# An antibody Fv against a biotin/lipoyl-containing protein

The target, a biotin/lipoyl-containing protein from Bacilli, or possibly one domain of it: TFKTRLKAEPTNREQIGATMSGSVLDVLVKKGDNVKKGDTLMITEAMKMETAIEARFDGEVAHVYVSSVDTISSFDLLIEVTEK

The starting Fv: VH: QVQLVESGGGVVRPGRSLRLSCAASGFTLSSYKMNWVRQAPGKGLEWVAYIFAISGLTYYRDSVKGRFTISRDDSKNTLYLQMNSLRTEDTAVYYCARRMGYDDDGHTYGHAMDVWGLGTTVTVSS VL: DIVMTQSPLSLSVTPGEPASISCRSSQSLVNTNGNNALDWYLQKPGHSPQLLIYLASNRFSGVPDRFSGSGSGTEYTLKISRVEAEDVGVYYCMQGDHLPRTFGQGTKLEIK

Predicted starting complex, target first:
């Protein structure tokens, strides 16, 4: 049993959601961190393929919704980054 | 059946470099996330570095960042730790360790390290 | 960095008696699936560490059932129901929730 996660809003560029079901391997940032476009924010895995989730723009991490070893489903909200 | 064997340790003066090797047998190294962990004489365990299997992304504890480089050579089934600008504080036994794989359903066992090497000793002294 | 604090740092146990080692983290290690990214290792004298318990409570393959792990949040415990001579060594907890991975300072177990 696990809790239902919030889903990322597709039109909100500040929200990053999971593209498919899988697991979180590591979260590399925390709330308040400044990030630059292209920075790796977390590593997820689906079907034994690792994916780096990257910042889409320069900003500040507003919220992190997942932690290491979490199971995630498609479109689950993972992280919000406030655009600067 | 699976085994990790480190080599390349030795006695060096501060500021010098060493390259540690970790030879894997019984499994394909590039399929696993790998770690280096060290243990100073009479002290506890200290995680040093991690390399992801597919992406090849690397992470280091702050005290070695910029000086140490974790890498691997898939054709030799071998993990490396290049240690530059060595300090006396780097004196330790160095272990390579394999992150435990996935269960049959593809779920992770977290970041536990199920296979550890025998260790190789690095002594940095004047 | 997450600080892992073990207690006791040393214990001496009569063979056949139970032992309990605790590990406290500076912040919660619980993920949303109820698993805790906390592992236990034993380093026997003169040997490399070996995995005992992963994700707080799961025994690794080949580990005797006298070893058990429990805990959640910030407090974790390793128990040995009846200590044997082969159990001597130093026990470490490690958190896998964040980078860098961090270990407790170790608990040395000896036989009286």
């Amino acid at each position: 049993t696990f809790k239902t996660r919030l889903k990322a809003e597709p039109t909100n560029r500040e929200q990053i959601g999971a593209t498919m079901s899988g697991s979180v391997l590591d979260v590399l940032v925390k709330k308040g961190d400044n990030v630059k476009k292209g920075d790796t924010l977390m590593i997820t895995e689906a079907m034994k393929m690792e994916t780096a989730i990257e910042a889409r723009f320069d900003g500040e991490v507003a919220h992190v919704y997942v932690s290491s070893v979490d199971t995630i489903s498609s479109f689950d909200l993972l992280i919000e980054v406030t655009e600067k | 059946q699976v085994q990790l064997v480190e080599s390349g340790g030795g006695v060096v003066r501060p500021g010098r470099s060493l390259r540690l090797s970790c030879a894997a047998s019984g499994f394909t190294l590039s399929s696993y996330k790998m770690n280096w962990v060290r243990q100073a004489p009479g002290k506890g365990l200290e995680w040093v570095a991690y390399i992801f299997a597919i992406s090849g992304l690397t992470y280091y504890r702050d005290s070695v960042k910029g000086r140490f480089t974790i890498s691997r050579d898939d054709s030799k089934n071998t993990l490396y730790l290049q240690m530059n600008s060595l300090r006396t504080e780097d004196t330790a036994v160095y272990y390579c360790a394999r992150r435990m794989g996935y269960d049959d359903d593809g779920h992770t066992y977290g970041h536990a390290m199920d296979v550890w090497g025998l260790g190789t000793t690095v002594t940095v002294s004047s | 960095d997450i600080v892992m604090t073990q207690s006791p740092l040393s214990l001496s146990v009569t063979p056949g008696e139970p032992a309990s080692i605790s590990c406290r983290s500076s912040q919660s290690l619980v993920n949303t699936n109820g698993n805790n990214a906390l592992d236990w290792y034993l380093q026997k004298p003169g040997h490399s560490p070996q995995l005992l318990i992963y994700l707080a409570s799961n025994r690794f393959s080949g580990v005797p059932d006298r070893f058990s792990g429990s805990g959640s949040g910030t407090e974790y415990t390793l128990k040995i129901s009846r200590v044997e001579a082969e159990d001597v060594g130093v026990y470490y907890c490690m958190q896998g929730d964040h980078l860098p991975r961090t270990f407790g300072q170790g608990t040395k177990l000896e036989i009286k």

The site combined strands carrying target L25, D26, I43, E45 and E50 with a loop running through target S68, V69, D70 and T71. Antibody residues are marked HC (heavy chain) or LC (light chain) and numbered sequentially along each chain; residues without a prefix belong to the target.

All structures and binding outcomes here came from computation, not experiment. Each mutant was made from, and compared with, the parent sequence, meaning the best design up to that point.

## The light-chain loops

LC N31V/R101S changed two polar residues. LC N31 had lain against V69 and hydrogen-bonded to its backbone, while LC R101 had formed a salt bridge with D26. The mutant ranked lower and could not be placed reliably on the target. Lost polar pairing was a plausible cause, but neither mutation could be singled out.

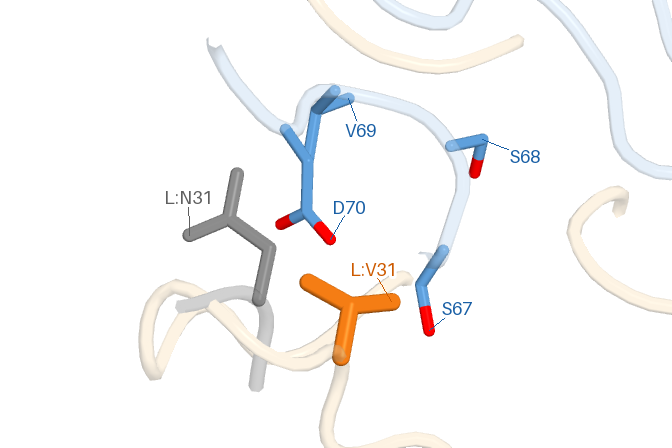
LC N31V near target S68, V69 and D70, with the old side chain gray, the new one orange and target residues blue. Throughout, dashed lines are the polar contacts of just the one model drawn; the description keeps to bonds found in a majority of the models.

LC L99K put a positive charge in CDR-L3, where leucine had rested against D26. It was predicted to bind worse. Lysine might seem a natural partner for aspartate, but no dependable model of the complex emerged to explain the result.

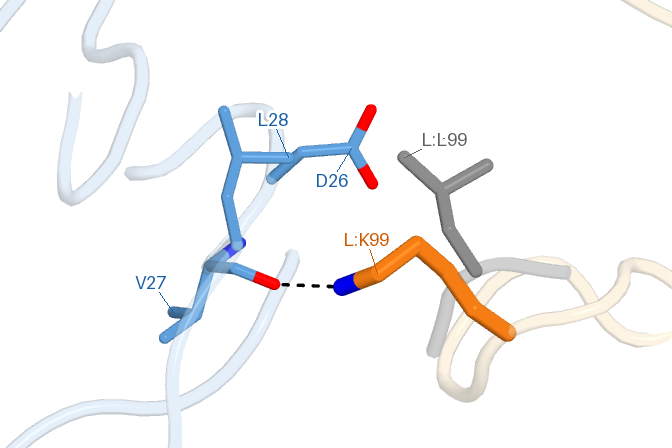
LC L99K beside target D26, V27 and L28.

LC N33I replaced a CDR-L1 asparagine that touched T71 and hydrogen-bonded to both its backbone and side chain. This mutant also ranked lower. Its placement was uncertain, although an isoleucine side chain could not have supplied the amide's hydrogen bonds.

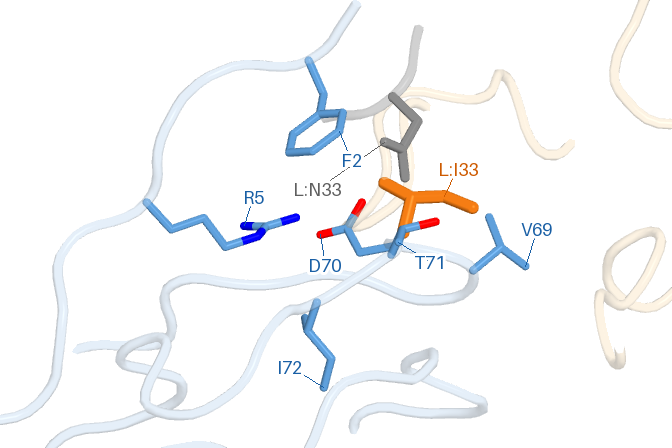
LC N33I, overlaid on the parent's pose, near target V69, D70 and T71.

LC A37L enlarged a CDR-L1 alanine that had no consistent contact with the target. The mutant ranked far higher and became the parent sequence. The leucine packed against S68 and V69, probably filling space that a methyl group had left open. Nearby, HC H111 gained contact with V69, while LC N31 and LC N33 gave up some packing.

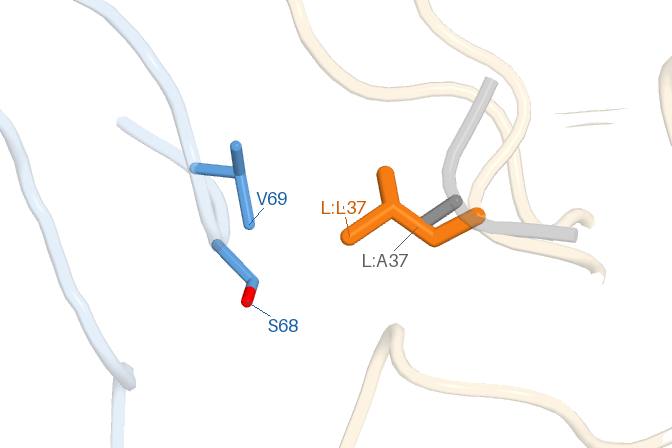
LC A37L with target S68 and V69.

## CDR-H2 and CDR-L3

HC F52Y added a hydroxyl to a CDR-H2 ring seated against L25, I43 and E50. Predicted to bind better, this mutant became the parent sequence. Tyrosine kept that packing and added a hydrogen bond to D26, which suggested a good match to a nonpolar patch bordered by acids.

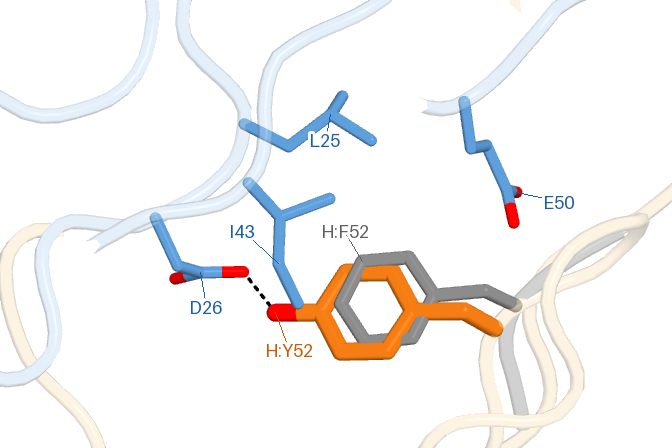
HC F52Y among target L25, D26, I43 and E50.

LC G96T introduced a side chain at a CDR-L3 glycine that only grazed S68. The ranking was essentially unchanged, and glycine was kept. Threonine made equally little contact, so it apparently had nothing to add.

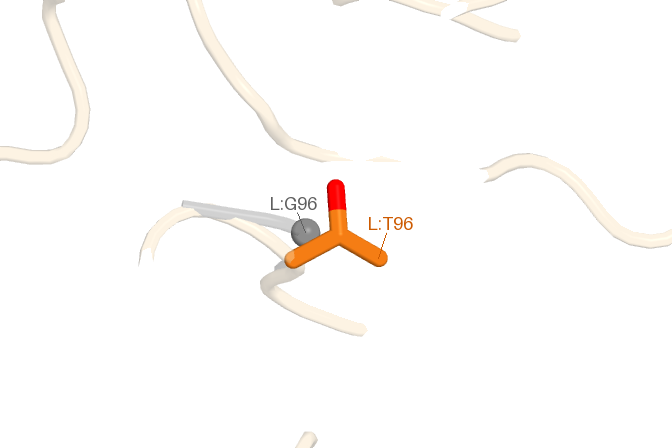
LC G96T, with no target residue near enough to draw.

HC I54F/S55I altered neighbors in CDR-H2. Both had made backbone hydrogen bonds to E50; the isoleucine also packed against it, and the serine added a side-chain hydrogen bond. The pair ranked higher and was carried forward. Both backbone bonds survived, HC F54 lay against M49, and HC I55 spanned E50, T51 and A52. Broader packing along the strand probably outweighed the lost serine bond, though neither mutation was tested alone.

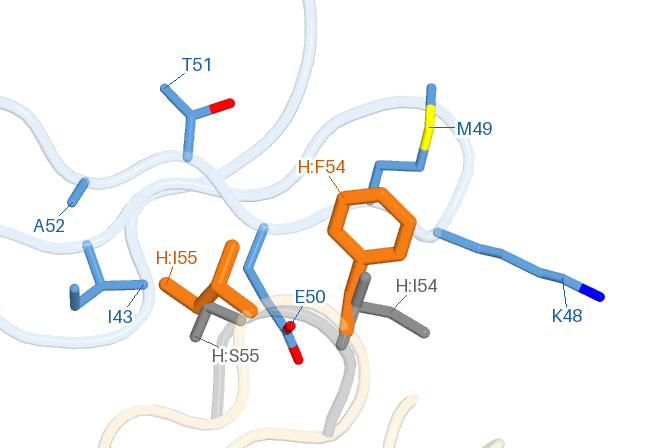
HC I54F/S55I along target M49, E50, T51 and A52.

## Around the target's acidic residues and the S68 loop

HC K33I was combined with LC L37S. The CDR-H1 lysine had formed salt bridges with E45 and E50 and packed against L25 and E50, while the leucine had covered S68 and V69. The mutant was predicted to bind worse. Both replacements made only glancing contact, so the loss of charge pairing, of loop packing or of both could have been responsible.

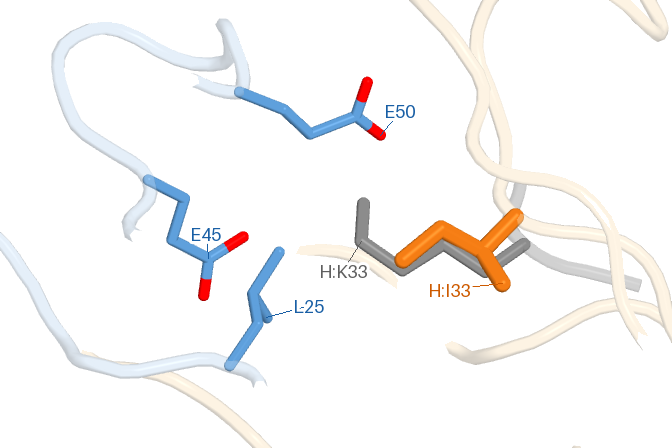
HC K33I with target L25, E45 and E50.

LC T32L replaced a CDR-L1 threonine that hydrogen-bonded to R5 and D70. It ranked lower than the parent sequence. Leucine preserved the packing and backbone bond at D70 but lost the side-chain hydrogen bonds, which pointed to the hydroxyl as the useful feature.

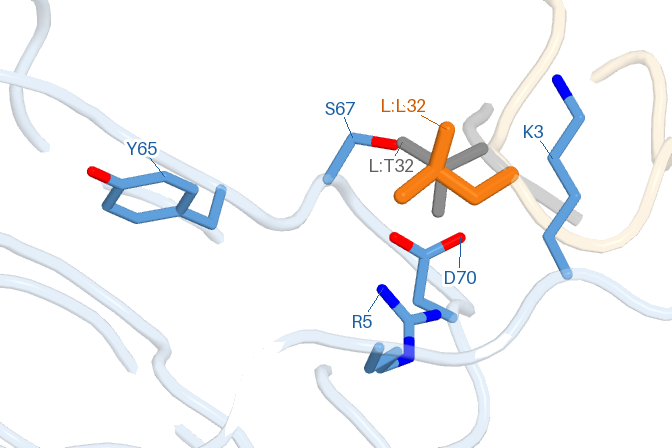
LC T32L near target R5, Y65 and D70.

HC Y102K/H111G changed CDR-H3, where the tyrosine had hydrogen-bonded to S23 and the histidine had both touched L25 and bonded to its backbone. The mutant ranked far lower. Lysine still reached S23 and also lay against E45, but glycine lost hold of L25, and several light-chain contacts disappeared. HC R99 picked up L25 and D26, evidently without compensating. The missing histidine was a plausible cause, though its effect was not isolated.

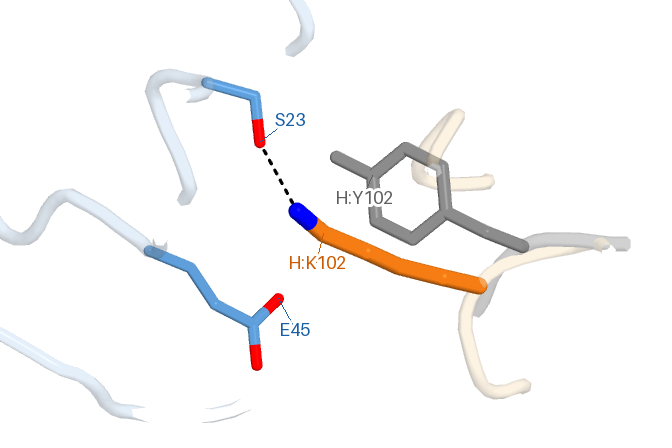
HC Y102K with target S23 and E45.

LC G96S placed a small polar side chain at the glycine that skirted S68. It ranked about level with the parent sequence, which was retained. Serine, like threonine, scarcely reached the target, suggesting a position tolerant of small side chains.

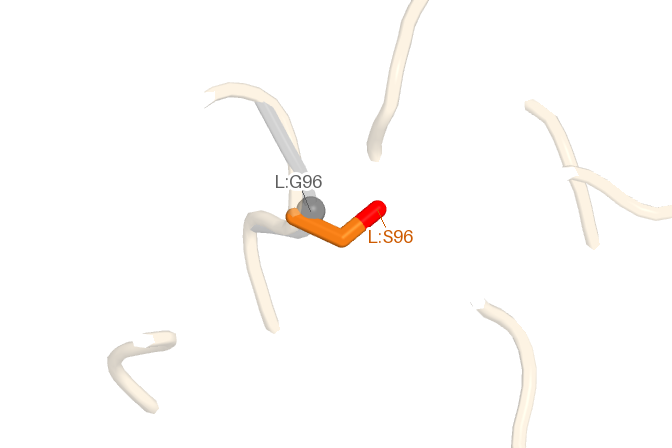
LC G96S, with no target residue close enough to be shown.

## The heavy-chain loops and CDR-L1

HC Y52H exchanged the ring that contacted L25, I43 and E50 and hydrogen-bonded to D26. This mutant was predicted to bind far worse. Histidine kept the same packing partners but made no bond to D26. Because phenylalanine had also lacked that bond, the size of the drop suggested that a smaller, more polar ring suited the patch poorly as well.

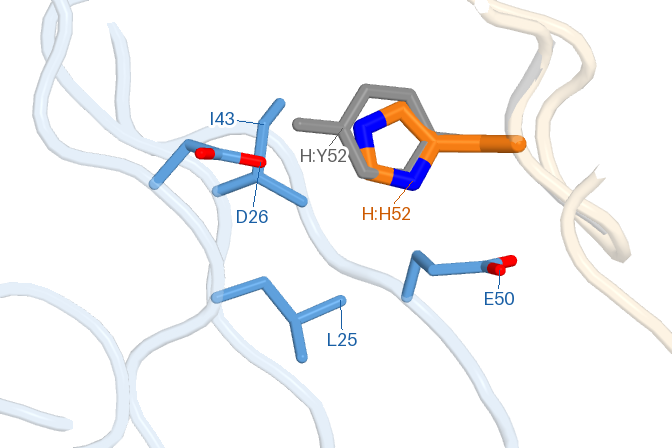
HC Y52H among target L25, D26, I43 and E50.

HC I55L was paired with LC L99K. The isoleucine had lain along E50, T51 and A52, and the light-chain leucine against D26. The combination ranked far lower. HC L55 kept the strand contacts and added I43, whereas LC K99 found no lasting partner, and HC K33 traded its E45 salt bridge for one with D26. LC L99K had already ranked lower alone, making it the likelier cause, although HC I55L may have contributed.

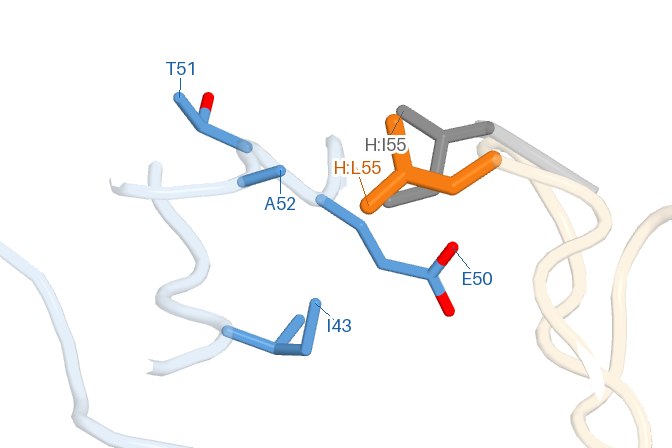
HC I55L with target I43, E50, T51 and A52.

HC A53Y/I55K replaced an alanine that made a backbone bond to E50, together with the isoleucine lying along that strand. Predicted binding was far worse. Tyrosine added hydrogen bonds to E45 and the K48 backbone, but lysine retained neither the packing nor the backbone bond of isoleucine. That loss may have outweighed the gains, though a cost from the bulky tyrosine could not be excluded.

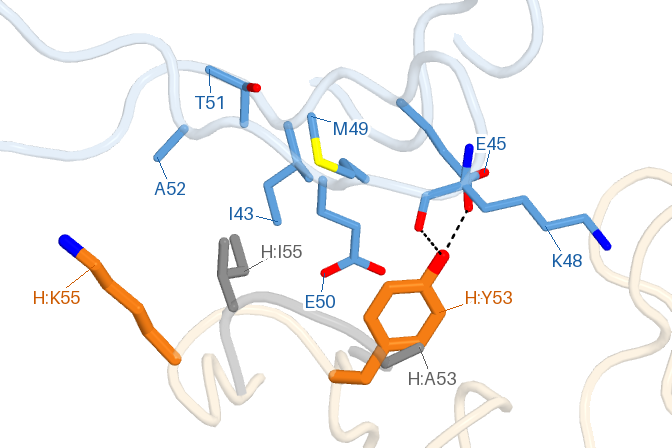
HC A53Y/I55K near target E45, K48, E50, T51 and A52.

HC Y102L was combined with LC N31L. The tyrosine had hydrogen-bonded to S23, and the asparagine to D70 and the backbone of S68 and V69. This mutant ranked far lower. HC L102 settled against E45 and LC L31 against S67 and V69, but those hydrogen bonds were gone, and LC T32 lost contacts with R5 and D70. Nonpolar contact seemed a poor substitute for the polar network, though each mutation's share was unknown.

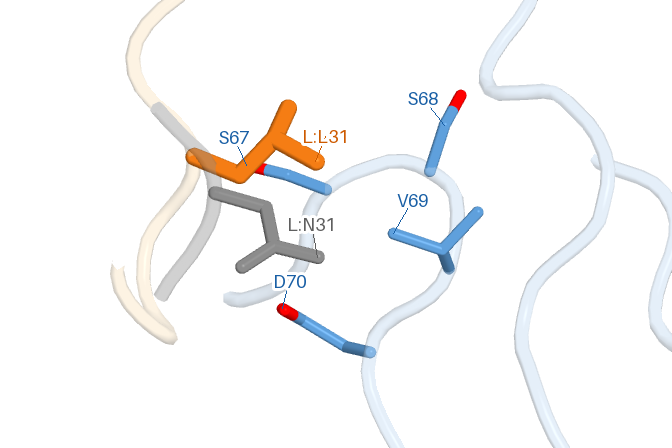
LC N31L beside target S67, S68, V69 and D70.

## The interface as a whole

The best design carried LC A37L and HC F52Y/I54F/S55I, and it ranked far higher than the start.

Its sequence: VH: QVQLVESGGGVVRPGRSLRLSCAASGFTLSSYKMNWVRQAPGKGLEWVAYIYAFIGLTYYRDSVKGRFTISRDDSKNTLYLQMNSLRTEDTAVYYCARRMGYDDDGHTYGHAMDVWGLGTTVTVSS VL: DIVMTQSPLSLSVTPGEPASISCRSSQSLVNTNGNNLLDWYLQKPGHSPQLLIYLASNRFSGVPDRFSGSGSGTEYTLKISRVEAEDVGVYYCMQGDHLPRTFGQGTKLEIK

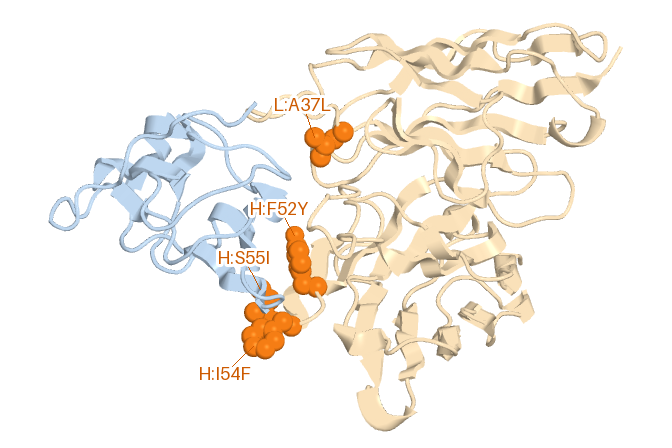
The final complex, with the target pale blue, the Fv pale orange and side chains that differ from the start as orange spheres.

On the target's strands, the predictions favored aromatic and nonpolar packing from CDR-H2, with backbone hydrogen bonds to E50 preserved. HC Y52 covered L25 and I43 while bonding to D26, and HC F54 and HC I55, as a pair, covered M49 through A52. The best design also retained HC K33 and LC R101 opposite the acids, LC L99 against D26, and hydrogen bonds from HC Y102 to S23 and HC H111 to L25, although most of these were tested only in double mutants.

At the S68–T71 loop, the predictions favored the nonpolar bulk of LC L37 beside the small hydrogen-bonding side chains of LC N31, LC T32 and LC N33. Serine or threonine in place of LC G96 made little difference. The changes they disfavored were aliphatic replacements for the polar loop contacts, histidine for HC Y52, lysine for LC L99 and, less certainly, lysine for HC I55. A nearby acid was not, by itself, a good reason to add a positive charge.